# Tuning a nanobody against RecO

The surface this nanobody covers on RecO, a DNA repair protein from Chloroflexota, is a largely hydrophobic stretch of loop and strand, bordered by helices rich in polar and charged side chains.

Target sequence: MSDPREYQTEAVVIKKTKLGEADSILTFFTPRLGKIQGFAKSLRKPKSKMAGHLELLTHSTVSFSRGRNLDTITGAQTIDAFIPLKNDLWLMSCGLYIIELVHQFTAEHQENYGLFQLMLETLTRLCQAENKELVLRYFELHLLESAGYRPQLRQCVACHKALEQTTNYFSPAAGGILCPDCNLNHPFSYPLSLNAQKVLRVLQNDDYSAADRVKIDAVLGREMENVIGGYLKYLLEKEVKSAAWLDTLREQRLQFKRNA

Starting nanobody: EVQLVESGGGLVQAGGSLRLSCAASGFTVSDDQMGWYRQAPGKQRVVVASISIVGTTAYANSVKGRFTISRDNAKNTVYLQMNSLKPEDTAVYYCARQQGSFSFPTVSWGQGTQVTVSS

The predicted pose of the binder on its target:
């Protein structure tokens, strides 16, 4: 082993698993070490000095001691707790949604600095943003790109011809937009308005500051959420795990939005 | 139990019009994507028109400008208005339901209604 026996990294806590009466296994997403796990001894005891620094949705500096099978967490110091997310049930649900997507679409120990930055920026934007539809849709599209599922939005994904400026179809199975002729035999596609096509291309291709200038009314927002959500659900069902978990999170988010 | 019951088919001369109806039960038509499909003799079933949960409509190129999909949420019914009918439009027409944003690939079908366009 050429690595130091002790190391330290920035990390966001993306998953916690209870182990026995007081211990936990934590999953972190990090800027340079990818997705890693650590053992936290006695974390759930009342006197634990680390517990608050290792809550879900917390950005901390975390110290580890290498073990044979699993590293041990030896210290944690909060950088940003994202308190506004944790004080609002709907925003907390959005934060939990984001870190679950990061967990589901990443492999252990694979460095992805860009996704780490995107995750932090998204959590920060949720704490501050008036335009939350934009924040979520931007994150989803850039996560998909990072995971290798960038949808084809500029040409028909089947025939490769340029798309006409009209309503076309989004096909999760094909991974992009189909023209009407190529869609004839695709019963599981979504009609996608011209405005939604244009906005999705802006979100996919521009940085956030340029994309933030796009106006998204409630109808357009619901249309994009439906289509991107359908694509995410298709991918999770096919590649990762049950879509029932994603349905549960979206249902909670919708209910909290109505009550807020 | 989901049910889709088509009606309004029949025999019509070229250039004529028909309105198909799809009465739905067991779900709310505005919560799901709805569509009309057709199957000509010896051919595969193909999409004719779709309407999304937000009302975005889309049409096959062969019917664009002649057919209009709509829904009446109060009656829980989806319609296909078919104008300027051609012999090539002769087919069995099916109403279809695709479950909302989080269900894929579930599609429910009606029994179909025959449309025959004579020259």
């Amino acid at each position: 082993m050429s690595d130091p026996r002790e190391y330290q990294t920035e990390a966001v806590v993306i998953k916690k698993t209870k182990l026995g009466e007081a211990d936990s296994i934590l999953t972190f997403f990090t800027p340079r070490l990818g997705k890693i796990q650590g053992f936290a001894k006695s974390l759930r005891k009342p006197k634990s000095k680390m517990a608050g620094h290792l809550e879900l949705l917390t950005h901390s500096t975390v110290s580890f001691s290498r073990g044979r099978n699993l590293d041990t967490i030896t210290g944690a110091q909060t950088i940003d707790a994202f308190i506004p997310l944790k004080n609002d049930l709907w925003l907390m649900s959005c934060g939990l949604y984001i870190i679950e997507l990061v967990h589901q679409f990443t492999a252990e120990h694979q460095e992805n600095y860009g996704l780490f930055q995107l995750m932090l920026e998204t959590l920060t934007r949720l704490c501050q943003a008036e335009n939350k539809e934009l924040v979520l849709r931007y994150f989803e599209l850039h996560l998909l790109e990072s995971a290798g599922y960038r949808p084809q939005l500029r040409q028909c994904v089947a025939c490769h011809k340029a798309l006409e400026q009209t309503t076309n179809y989004f096909s999760p199975a094909a991974g992009g937009i189909l023209c009407p002729d190529c869609n004839l035999n695709h019963p599981f596609s979504y009609p996608l308005s011209l405005n939604a096509q244009k906005v999705l291309r802006v979100l996919q291709n521009d940085d956030y500051s340029a994309a933030d200038r796009v106006k998204i009314d409630a109808v357009l927002g619901r249309e994009m959420e439906n289509v991107i959500g359908g694509y995410l659900k298709y991918l999770l069902e096919k590649e990762v795990k049950s879509a029932a978990w994603l349905d549960t999170l979206r249902e909670q988010r919708l209910q909290f939005k109505r009550n807020a | 139990e989901v049910q889709l019951v088509e009606s309004g088919g029949g025999l019509v001369q070229a250039g004529g019009s028909l309105r198909l109806s799809c009465a739905a039960s067991g779900f709310t038509v505005s919560d799901d994507q709805m569509g009309w499909y057709r199957q000509a003799p010896g051919k595969q079933r193909v999409v004719v028109a779709s309407i999304s949960i937000v009302g975005t409509t889309a049409y096959a190129n062969s019917v664009k400008g002649r057919f209009t999909i709509s829904r009446d949420n109060a009656k829980n019914t989806v319609y296909l208005q078919m104008n300027s009918l051609k012999p090539e439009d002769t087919a069995v027409y099916y109403c279809a339901r695709q479950q909302g944003s989080f269900s894929f690939p579930t599609v429910s079908w009606g029994q179909g209604t025959q449309v025959t366009v004579s020259s």

Every structure and binding effect here is computed, not measured. Numbering is sequential along each chain and follows no antibody scheme.

At the start, the binder's framework covers target L184 and P187, CDR2 gathers around target P191, and CDR3 reaches target F188, N226 and K233. Each step mutates the incumbent, the best design so far, and is judged against it.

## Step 1: S50->G/S101->E

I'd call S50->G/S101->E a heavy loser for predicted binding. In the incumbent, binder S50 rests on target P191, and binder S101 hydrogen-bonds to target N226. The variant yields no reliable pose. Glycine may remove support, or the longer, charged glutamate may fit poorly, but the pair cannot tell us which. The starting design stays.

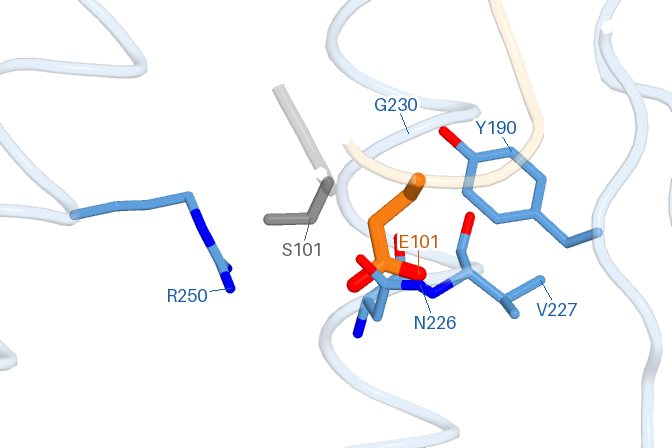
S101->E laid onto the earlier pose near target Y190, N226 and R250, with the old side chain gray, the new one orange and target residues blue. Dashes in these pictures mark polar contacts in a single prediction; only those that persist from model to model count as bonds in the text.

## Step 2: V54->D/S101->F

Swapped into the incumbent, V54->D/S101->F sharply impairs predicted binding. V54 in CDR2 lies against target R222 and E223, so aspartate could be repelled by the latter. Phenylalanine at binder position 101 gives up the hydroxyl available to target N226 and adds bulk. Without a trustworthy pose, both explanations are tentative. Neither mutation is kept.

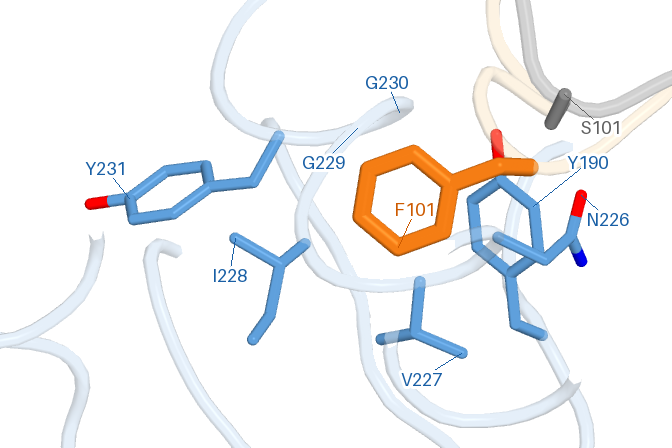
S101->F laid onto the earlier pose, near target Y190, N226 and G230.

## Step 3: A58->G/G100->M

Benchmarked against the incumbent, the A58->G/G100->M variant ranks far higher for predicted binding. In CDR3, G100 only grazes target N226, whereas M100 settles against target F188, S189 and Y190, a suitable setting for a flexible hydrophobic chain. In CDR2, trimming A58 to glycine loosens its contact with target Y169 and P191.

The pose also shifts: binder T56 gains packing with target L192 and E223, and binder K64 hydrogen-bonds to target T166, while binder S50 and Q98 lose packing. Either mutation could drive the gain, and both carry forward.

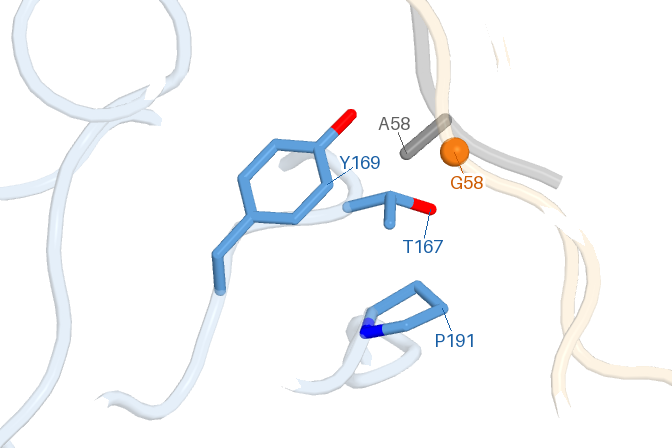
A58->G beside target T167, Y169 and P191.

## Step 4: T57->S/Q98->S

For T57->S/Q98->S, the computed binding verdict is strongly unfavorable. Q98 in CDR3 hydrogen-bonds to the backbone of target P187, which serine is probably too short to reach. T57 in CDR2 hardly meets the target, though it might help shape its loop. No dependable pose emerges to test these ideas, and the incumbent stands.

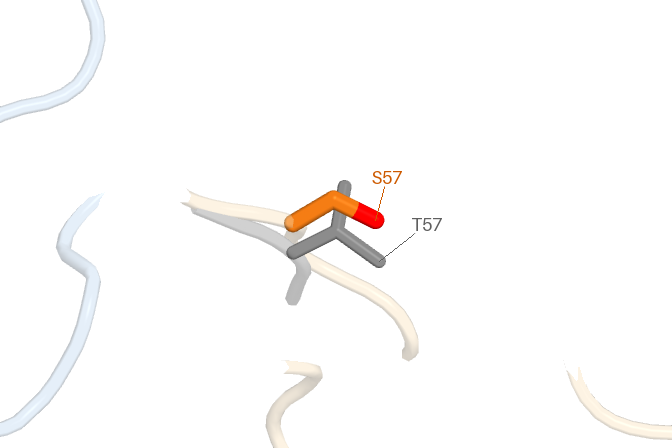
T57->S, with no target residue near enough to draw.

## Step 5: F102->G/S103->H

If F102->G/S103->H is introduced into CDR3, binding is expected to improve. Beforehand, both binder residues make backbone hydrogen bonds to target E237. Afterward, G102 makes only light contact, while H103 lies against target Y234 and K238. Histidine's polar ring plausibly suits this partly aromatic, partly charged patch, and glycine may let the loop present it. Their contributions are not separated, and both join the incumbent.

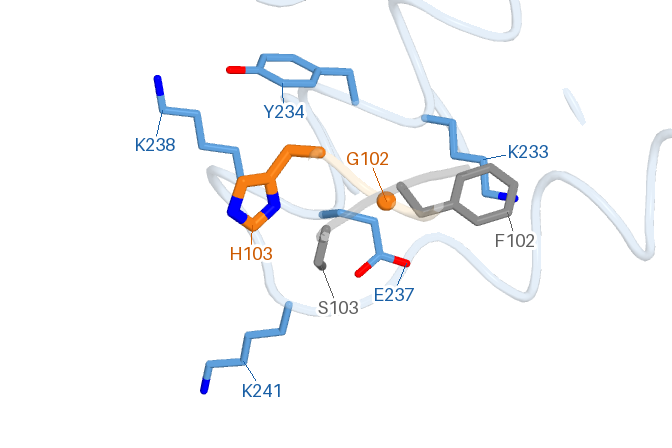
F102->G/S103->H near target Y234, E237 and K238.

## Step 6: V54->A/G58->A

With V54->A/G58->A in place, modelled binding is much weaker than for the incumbent. Binder A54 still touches target E223 but loses R222. Binder A58 regains packing with target Y169 and P191, yet binder H103 loses its hold on target Y234 and K238. The smaller residue at 54 may cover too little, or the restored methyl at 58 may disturb how the nanobody sits. Both are dropped.

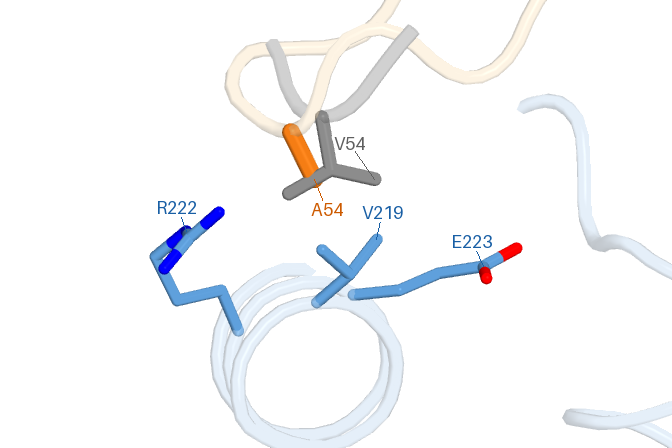
V54->A near target V219, R222 and E223.

## Step 7: I53->Q/M100->L

I'd call I53->Q/M100->L a loser for predicted binding. I53 in CDR2 presses against target N226, which glutamine merely brushes. Binder L100 keeps target F188 but trades methionine's current contact with target Y234 for Y190. Looser packing at 53 or leucine's branched shape could be responsible. The incumbent is unchanged.

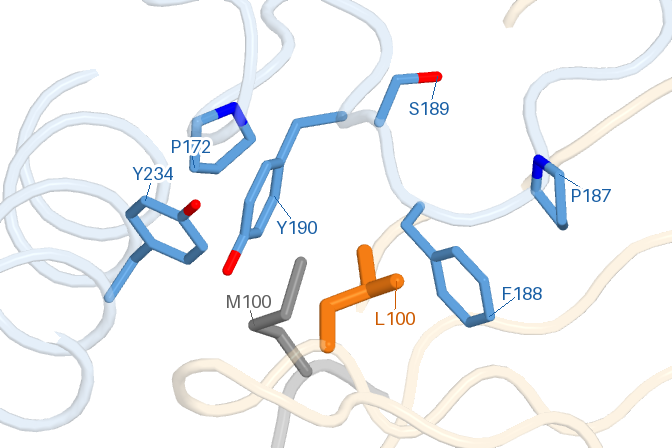
M100->L among target F188, Y190 and Y234.

## Step 8: Y59->W/H103->D

Swapped into the incumbent, Y59->W/H103->D leaves predicted binding about the same. W59 in CDR2 preserves the backbone hydrogen bond to target Y169 and adds packing against target T167. Binder D103 gives up histidine's contacts with target Y234 and K238 for a backbone hydrogen bond to target K241. The effects may cancel, or both may be small. Neither mutation is adopted.

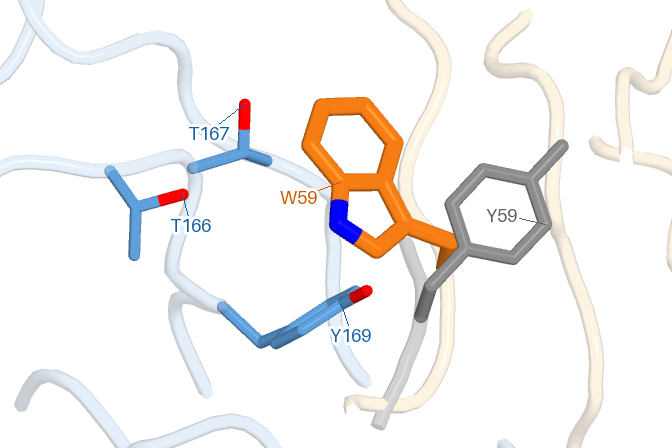
Y59->W beside target T166, T167 and Y169.

## Step 9: I53->E

Benchmarked against the incumbent, the I53->E variant ranks lower for predicted binding. Glutamate replaces packing against target N226 with a hydrogen bond, while binder T56 loses contact with target L192 and S193. The new bond may not repay the cost of drawing a charge out of water. A preference for hydrophobic packing here would also fit the glutamine variant in step 7. Isoleucine stays.

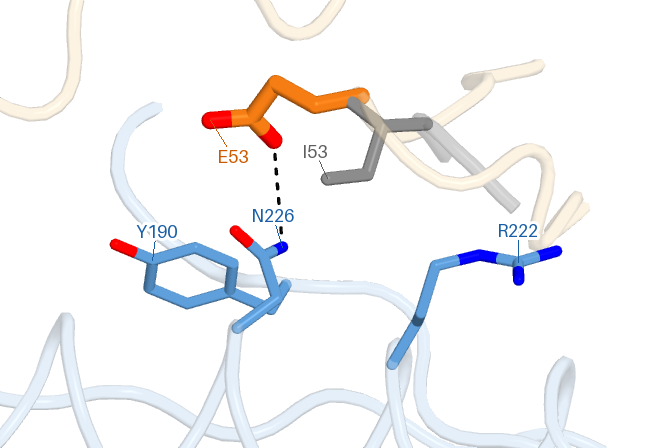
I53->E near target Y190, R222 and N226.

## Step 10: G58->Y

For G58->Y, the predicted binding verdict is strongly unfavorable. Binder G58 skims target T167, Y169 and P191, and the tyrosine variant cannot be placed with confidence. There is probably no room for a ring. This agrees with steps 3 and 6, where the design with glycine outranks the one with alanine, although other mutations accompany those changes. Glycine is retained.

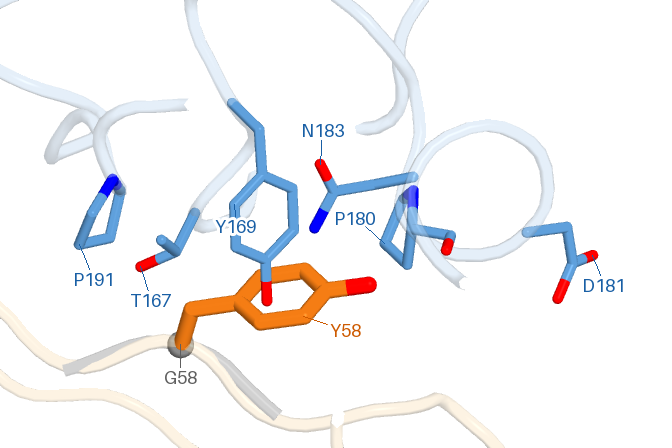
G58->Y laid onto the earlier pose, near target Y169, P180 and P191.

## Step 11: Q98->Y/P105->N

If Q98->Y/P105->N is introduced into CDR3, binding is expected to weaken greatly. Both positions still contact target F188, but N105 lacks proline's contact with target P187. That small difference hardly explains so large a drop; losing proline's rigidity or accommodating tyrosine's bulk might. The pair is discarded.

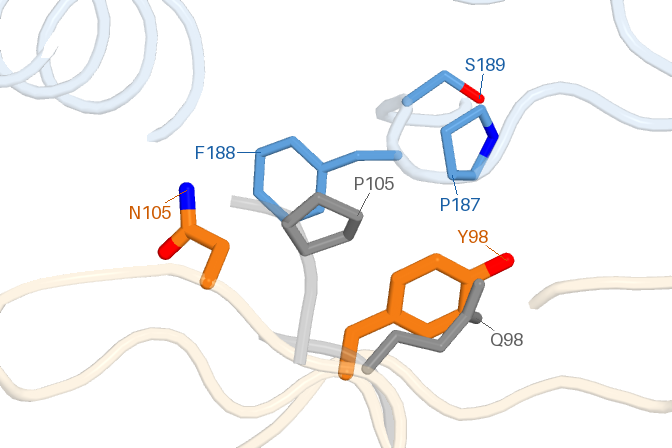
Q98->Y/P105->N beside target P187, F188 and S189.

## Step 12: F104->R

With F104->R in place, predicted binding is stronger than for the incumbent. Neither side chain at this CDR3 position touches the target consistently. Elsewhere, binder Y37 gains packing with target P187, binder Q98 regains its hydrogen bond to that residue's backbone, and binder M100 reaches target S189. The same gains accompany the loss in step 9, so the contacts do not explain the result. Arginine may simply suit an exposed position better, and it carries forward.

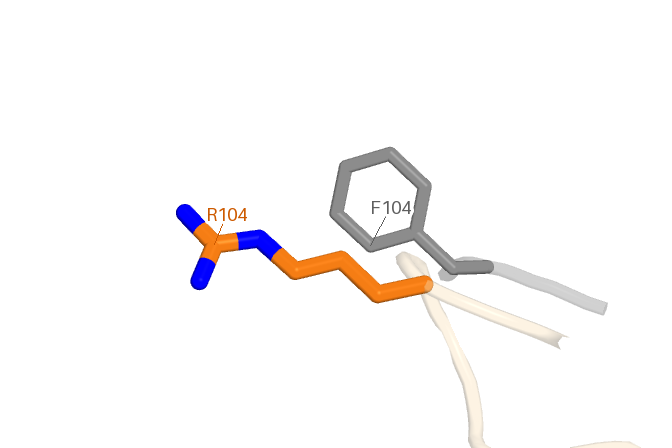
F104->R, with no target residue near enough to draw.

## Step 13: S101->T/T106->S

I'd call S101->T/T106->S neutral for predicted binding. Binder S101 now only grazes target E237, and threonine there leans on target K233. Binder position 106 brushes target F188 with either side chain. Both swaps preserve a small hydroxyl-bearing residue, which may be why they matter little. The incumbent remains.

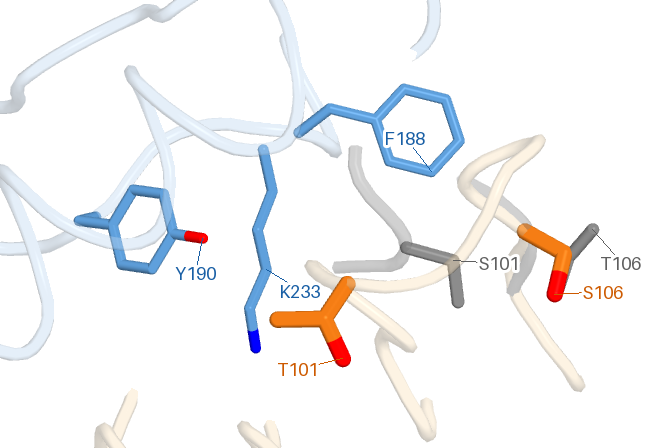
S101->T/T106->S near target F188, Y190 and K233.

## Step 14: G102->E/T106->L

Swapped into the incumbent, G102->E/T106->L severely impairs modelled binding. Binder G102 lightly touches target K233, Y234 and E237, so glutamate could crowd that helix or repel E237. Leucine at binder position 106, close to target F188, might also contribute. With no credible pose, the cause stays open, and both mutations are rejected.

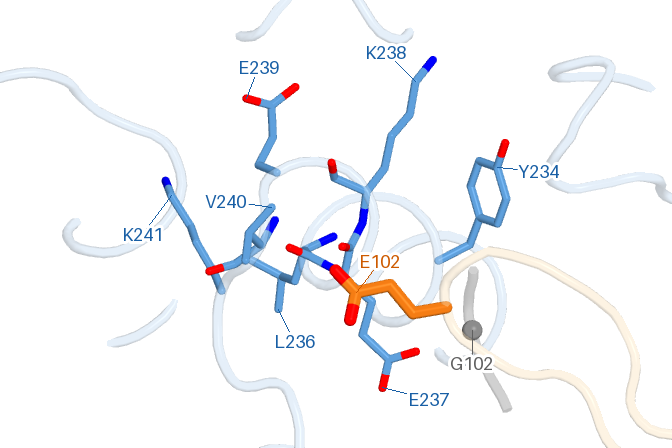
G102->E laid onto the earlier pose, near target Y234, E237 and K238.

## The resulting design

The best design is the step 12 variant, carrying A58->G/G100->M/F102->G/S103->H/F104->R. It ranks far above the start for predicted binding, and its interface is modelled with confidence.

Final nanobody: EVQLVESGGGLVQAGGSLRLSCAASGFTVSDDQMGWYRQAPGKQRVVVASISIVGTTGYANSVKGRFTISRDNAKNTVYLQMNSLKPEDTAVYYCARQQMSGHRPTVSWGQGTQVTVSS

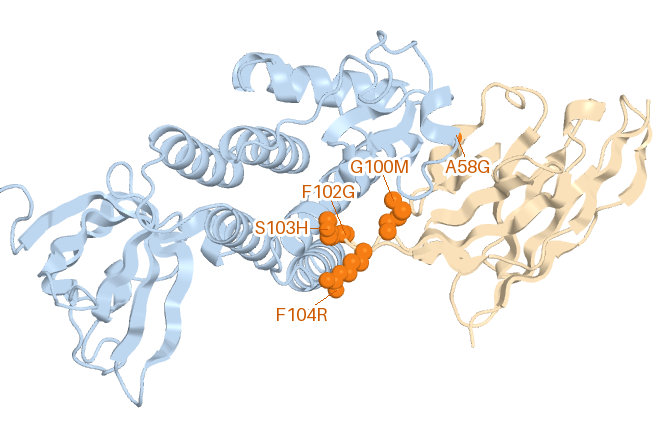
The final complex, with the target pale blue, the binder pale orange and side chains that differ from the start as orange spheres.

## What RecO wants from a binder

The predictions favor hydrophobic cover over target P187 to Y190, supplied by binder M100, P105 and V107, with binder Q33 and Q98 hydrogen-bonding to the target backbone. In CDR2, they favor branched hydrophobic residues at 53 and 54 against target R222, E223 and N226, and glycine at 58. Binder T56 on target P191, and binder V46 and V47 on target L184, also carry the interface but are never varied.

Beside the target helix bearing Y234 and E237, the favored CDR3 has a small residue at 101, glycine at 102 and histidine at 103, although aspartate at 103 is tolerated alongside W59. Arginine outranks phenylalanine at 104 without steady contact.

The clearest things to avoid are a bulky ring at binder position 58 and glutamate at 53. Paired mutations also caution, less directly, against large residues at 101, acids at 54 or 102, and replacing Q98 or P105.